# Substitutions in a minibinder against a Micromonospora acetyltransferase

The target is a GNAT family N-acetyltransferase from Micromonospora.

Target sequence: MITTDHAAALAGTWAGFTVRLATTPDDLQAVVALRRRLRRHDAFYDPDGDALRDAVSYVWIAERDGDLVATGRAIPFATGAARSLEIDAPVADIGVDNSFMEIGGLVADPGSGLLAGQAIMRLATAWMAHNTACRRVFGFCRQPVTVFYRRLGFAVRPTPFVPTRSTVSGIPLFLIHRDLAAPV

Starting minibinder: MSKKEEEELEKLFDEVIKYFRKGDFKKMIKTLIKLIKKFDPETALYAINALFGDMYEDLQNKEKKKK

Predicted structure:
């Protein structure tokens, strides 16, 4: 995982959630445990692939009262590790280049972390715009999730794609993207 | 979702926020019920999540103006 000093790892607080980078092995173990608890039945759950991706990514966590309740990942596209490449997503259609980060792996506890996914998306994107060379973000999601991203300022490509290779083939997905300089 | 469905959802978002800002909670709740009835449960869940975030932001902006 990409890390920084603990003081610089804090992205902020929103709606009672504190958002920060995972910076320690214990942080990452808690992230792995959260994904297993919440996503083990998700067709996109890939813990071995997650371990490889986490190694070259910003791994975000949201906490409430010191409890980890949500996580997300941002992968610099230049790493070549973006999951969109694994599933052969049509990233050229939105002009993805090395100024992008792929956001994904967003999961929140439905009870204790209802707004925590928003907290991550609001605070982590602001942090990355301020602290990295990143200017744009992109990702992919299933159709119902497009509502969430659209309200967070993402453009949603209306034409779905269906992955033809990888463990998730056959699932219709939508590319999402946002310029970090654009108003939210 | 079709383009028409997306436009209808955005109109419902704007109506919920409008009535929330006015304090017209009866009309706000009526509009939320329209949204829940119109769309599948998972889409409605994500829409309500987004709306609660927008409402929180509105309340925070009011608190900042008081200070």

All structures and binding outcomes described here are computational predictions, and none has been measured.

1. Consider N49L, in binder helix 3, where the asparagine hydrogen-bonds to target Q118 and the backbone of target L114. Relative to the starting design, predicted affinity is essentially unchanged. The leucine keeps the main-chain hydrogen bond to Q118 and rests against L114, so nonpolar contact may make up for the lost side-chain bonds. N49 stays.

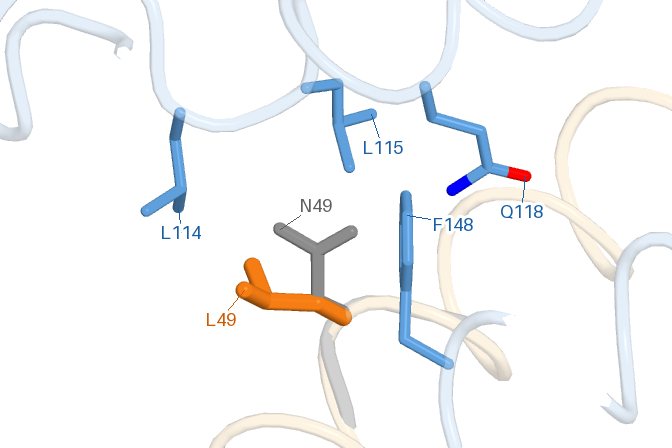
N49L beside target L114, L115, Q118 and F148, with the old side chain gray, the new one orange and target residues blue. In every panel, a dashed line is a polar contact in that particular model; the text follows the consensus of the predictions, so the two can differ.

2. E6N/E42V replaces two glutamates: E6 in helix 1 pairs with target R150, while E42 in helix 3 pairs with target R142 and lies against P144. This variant is predicted to bind less tightly than the starting design and is dropped. V42 still touches P144, but N6 only grazes R150, and both salt bridges are gone. Lost charge pairing is the likely cost, though either position could be responsible.

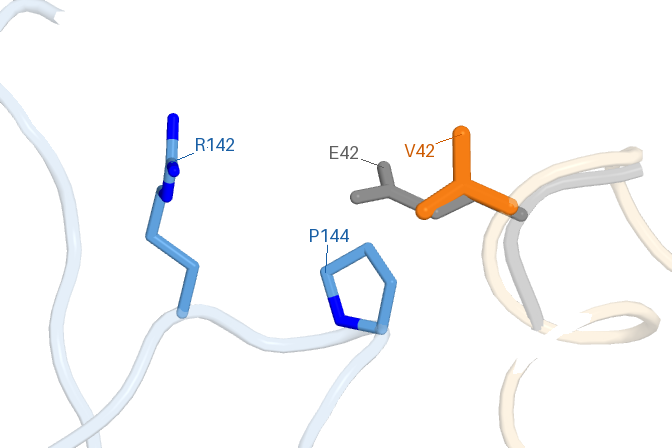
E42V with target R142 and P144.

3. E42K changes only the glutamate that meets target R142 and P144. It appears detrimental to predicted binding and is not kept. The lysine retains the P144 contact but puts a positive charge where an acid paired with R142, which suggests that the salt bridge matters and that touching the proline is not enough.

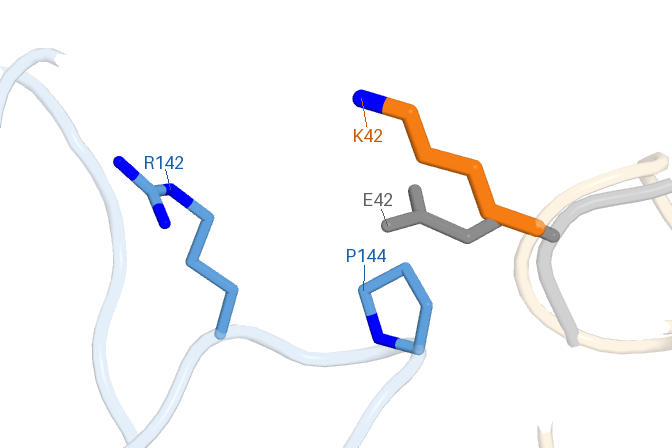
E42K with target R142 and P144.

4. E42L/Y46A alters the same glutamate along with Y46, a helical turn away, whose ring lies across target P144, V145 and F148. Predicted affinity falls, so the starting design stands. L42 touches P144 without pairing with R142, and A46 scarcely reaches the hydrophobic patch. Both losses plausibly contribute, and new salt bridges from helix 1 to target R150 and R151 evidently do not compensate.

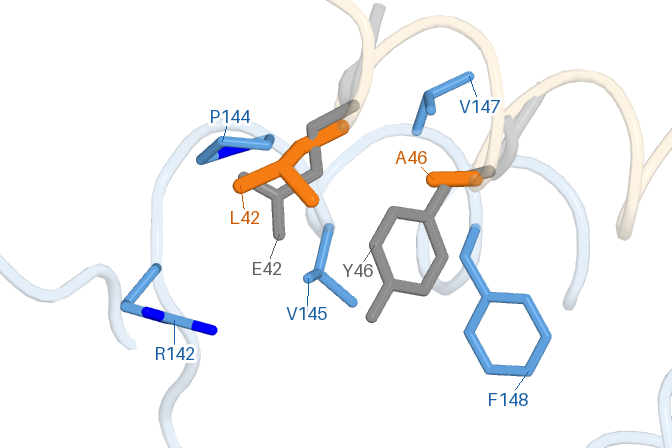
E42L/Y46A with target R142, P144, V145, V147 and F148.

5. E10D shortens a helix 1 acid that forms a salt bridge with target R151. Taken alone, it is predicted to tighten binding, and this variant becomes the best design so far. D10 pairs with both R150 and R151. Binder D14 now pairs with R151 as binder D54 lets go of it, while binder M1 and A47 pick up target Q143 and V147, respectively. The shorter side chain may hold its carboxylate where both arginines can share it.

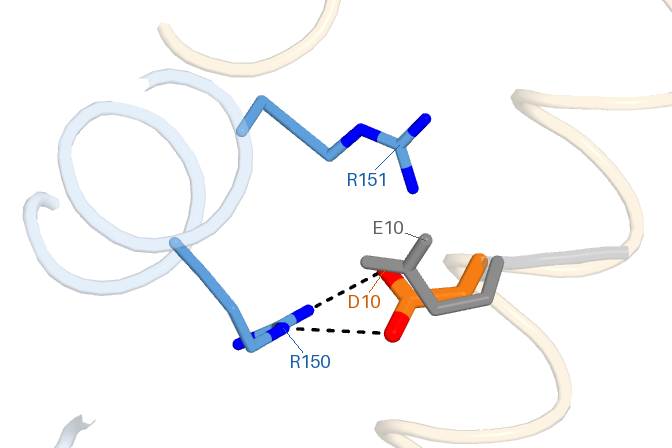
E10D with target R150 and R151.

6. A47P/Y56R changes two helix 3 residues: A47, which touches target V147, and Y56, which rests on target W14 and A15. The pair appears severely detrimental to predicted binding and is discarded. The binder can no longer be placed reliably on the target, so there are no new contacts to interpret. Proline probably disrupts the helix, and arginine may be a poor stand-in for the aromatic ring, but the two effects cannot be separated.

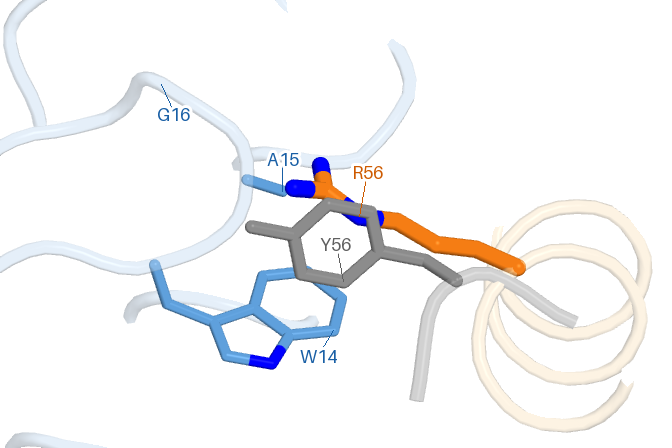
Y56R with target W14, A15 and G16.

7. Consider F13W/E42D, where F13 in helix 1 leans on target R151 and E42 still meets target R142 and P144. Relative to the best design so far, predicted affinity is lowered, and neither substitution is kept. W13 maintains the R151 contact, whereas D42 touches P144 but loses the salt bridge. Aspartate may be too short to reach R142, although the bulkier tryptophan could also contribute. The contacts made by binder M1, D14 and A47 disappear too.

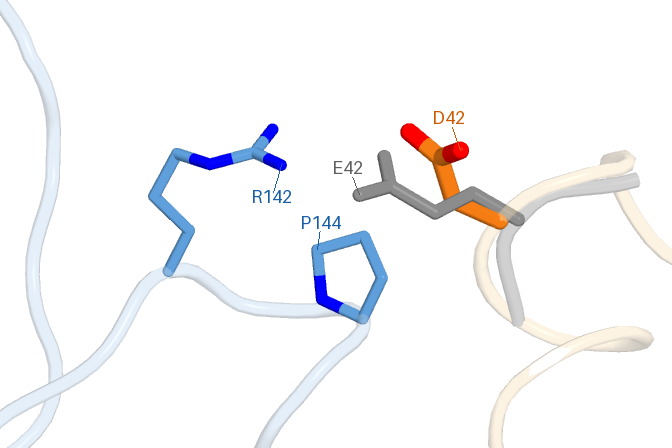
E42D with target R142 and P144.

8. A50T enlarges a helix 3 alanine that sits against target R151. By prediction, this variant may well bind as tightly as the best design so far, which keeps A50. Threonine adds a contact with target F148, binder D54 replaces D14 as a partner of R151, and binder M1 leaves target Q143. There seems to be room for a slightly larger side chain, with no net reward.

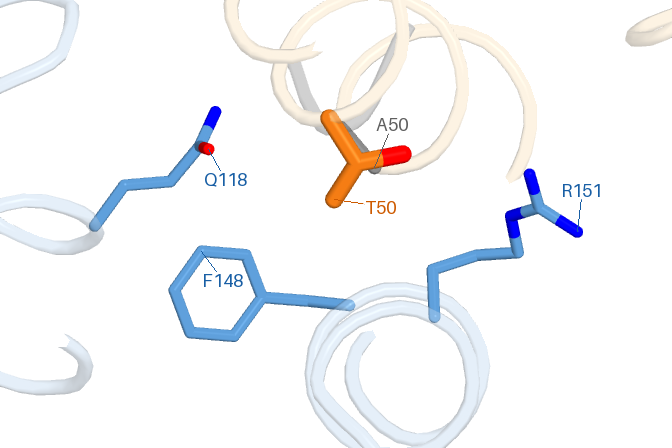
A50T with target Q118, F148 and R151.

9. F13Q exchanges the ring lying against target R151 for a polar amide. It appears inconsequential for predicted binding and is not carried forward. Glutamine also lies against R151, while other contacts reshuffle, with binder D54 gaining a salt bridge to that arginine and binder D10 losing one. Position 13 apparently does not need to be aromatic.

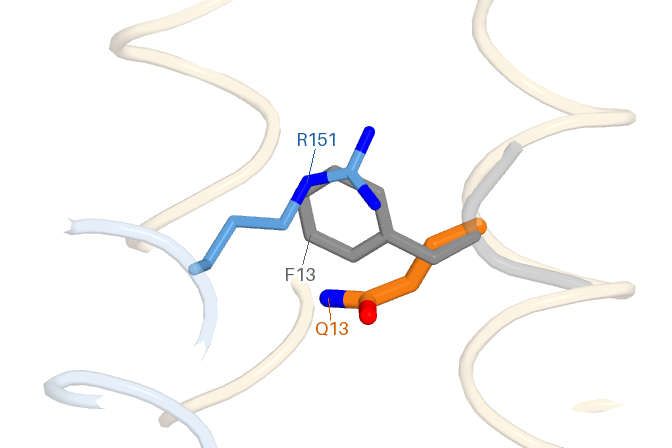
F13Q with target R151.

10. Consider L9E, which puts an acid in place of the helix 1 leucine touching target V147. Predicted affinity stays about level, and L9 is retained. The glutamate forms a salt bridge with target R150 instead, so the position may be trading a hydrophobic contact for a charge pair of similar worth.

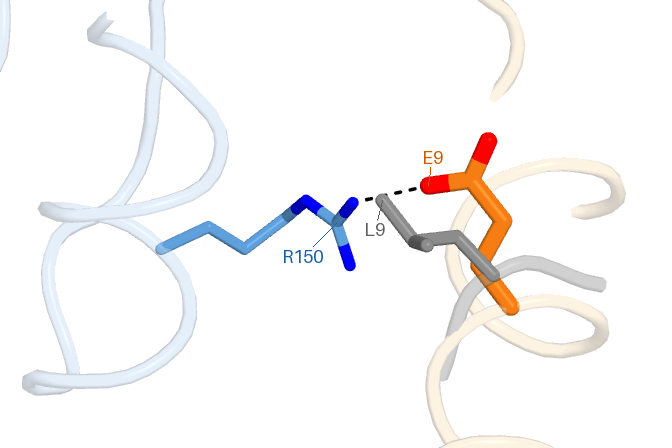
L9E with target R150, the old binder laid onto the new pose.

11. M1L changes the binder's N-terminal residue, which sits in a loop against target Q143. On its own, it is expected to weaken binding, so M1 stays. Leucine only brushes target Q143 and V147, and binder A47 loses its contact with V147. The longer, unbranched methionine may reach this surface more easily, though a flexible chain end calls for a cautious reading.

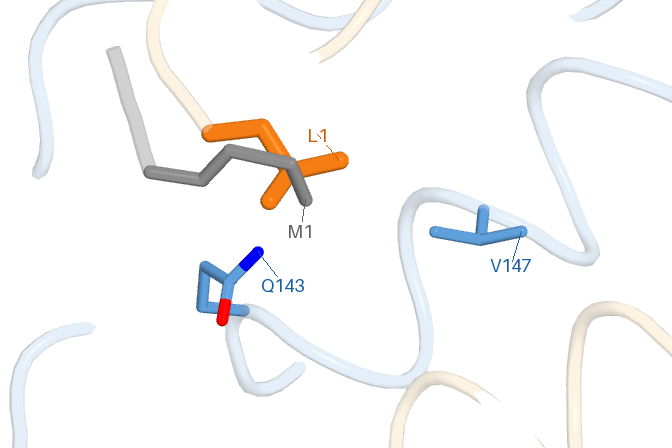
M1L with target Q143 and V147.

12. F13W/E57I enlarges the ring beside target R151 and replaces E57, a helix 3 glutamate that both touches and hydrogen-bonds to target W14. The combination appears harmful to predicted binding and is set aside. W13 still meets R151 and I57 still meets W14, but the hydrogen bond is gone, as are the contacts of binder M1, A47 and F52. The missing bond, the bulk at position 13, or both could be responsible.

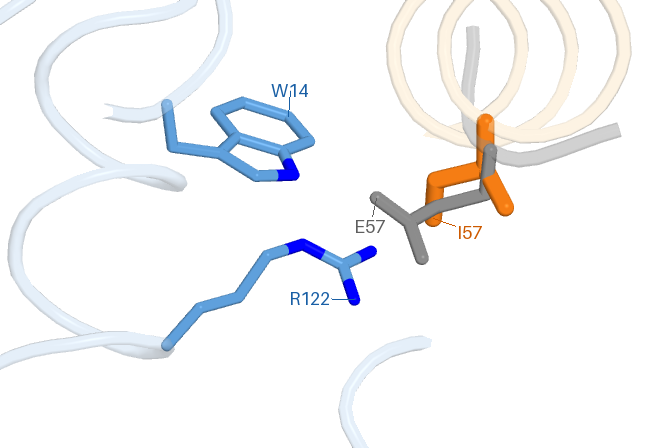
E57I with target W14 and R122.

13. Consider A50Q/E57F, which replaces the alanine against target R151 and the glutamate bonded to target W14. Predicted affinity falls far below that of the best design so far, and the variant is dropped. Q50 reaches target Q118, F148 and R151, but F57 finds no stable partner, and binder M1, A47 and F52 again lose their contacts. Glutamine may crowd a site that accepts threonine, though its effect cannot be disentangled from the loss of the E57 contacts.

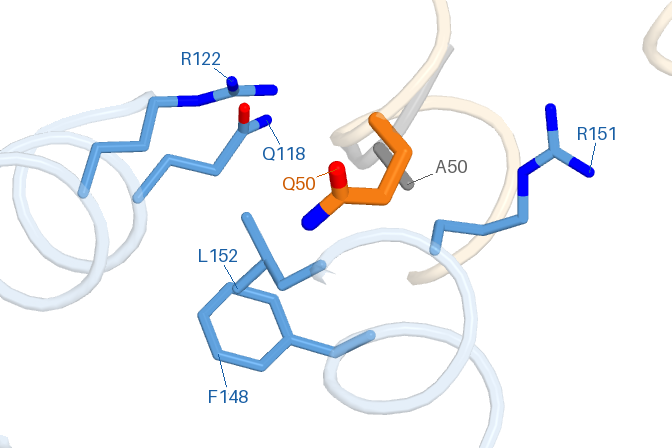
A50Q with target Q118, R122, F148, R151 and L152.

14. F13L/N61R changes the phenylalanine against target R151 and a helix 3 asparagine that makes no consistent contact with the target. This variant is predicted to bind more tightly and becomes the best design so far, with both substitutions joining E10D. L13 still touches R151, R61 has no regular partner either, and binder E57 loses its close packing against target W14. These contacts do not explain the gain, and neither substitution can be credited alone.

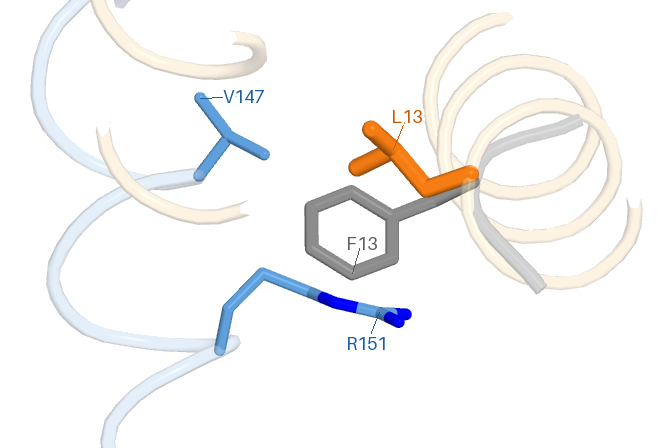
F13L with target V147 and R151.

15. E6N/D54E alters E6, which by now only skims target Q143, T146 and R150, and D54 in helix 3, which now pairs with target R122. The combination appears beneficial to predicted binding, and both substitutions are kept. N6 settles against R150, and E54 forms a salt bridge with target R151. The longer acid may reach R151 more comfortably, and E6 no longer has the salt bridge to lose that it had in variant 2, but the individual contributions are unknown.

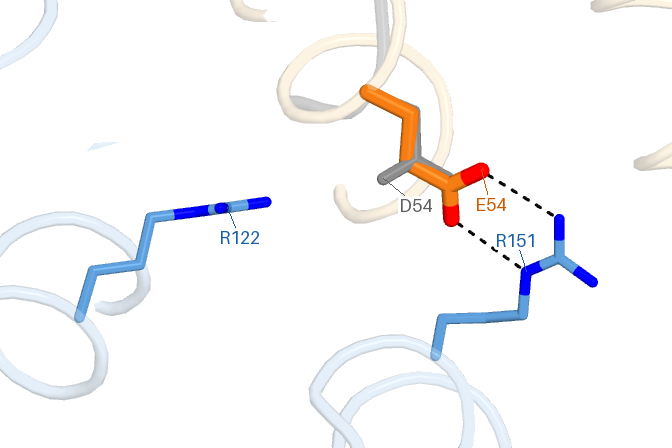
D54E with target R122 and R151.

The best design overall carries E6N/E10D/F13L/D54E/N61R. Its interface is modelled with confidence, and it is predicted to bind far better than the starting design.

Final sequence: MSKKENEELDKLLDEVIKYFRKGDFKKMIKTLIKLIKKFDPETALYAINALFGEMYEDLQRKEKKKK

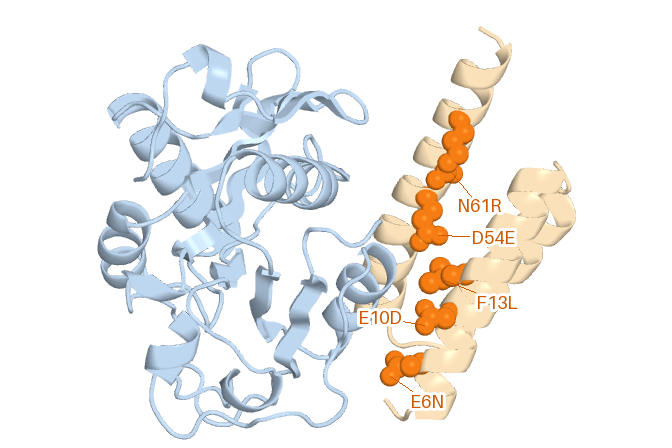
The final complex, with the target pale blue, the binder pale orange and the side chains that differ from the start as orange spheres.

Against this target, the predictions favor acids of suitable length facing the arginines. Aspartate at binder position 10 engages target R150 and R151, and is the only improvement traced to a single substitution. Binder D14 and E54 also pair with R151. At position 42, glutamate is the only residue tried that pairs with target R142.

Among the uncharged contacts, the favored design places binder Y46 on target V145 and F148, binder L9 and A47 on target V147, and binder M1 on target Q143. Further along helix 3, F52 meets target L115, Y56 covers target W14 and A15, and E57 hydrogen-bonds to W14. Position 50 suits a small residue such as alanine or threonine. Other binder positions are more forgiving: 9 accepts glutamate, 49 accepts leucine, and 13 accepts glutamine or leucine.

The predictions argue against lysine at 42 and leucine at 1. With less certainty, because these substitutions came only in pairs, they also disfavor other replacements of E42, proline at 47, tryptophan at 13, glutamine at 50, hydrophobic residues at 57, and removal of the tyrosine at 46 or 56.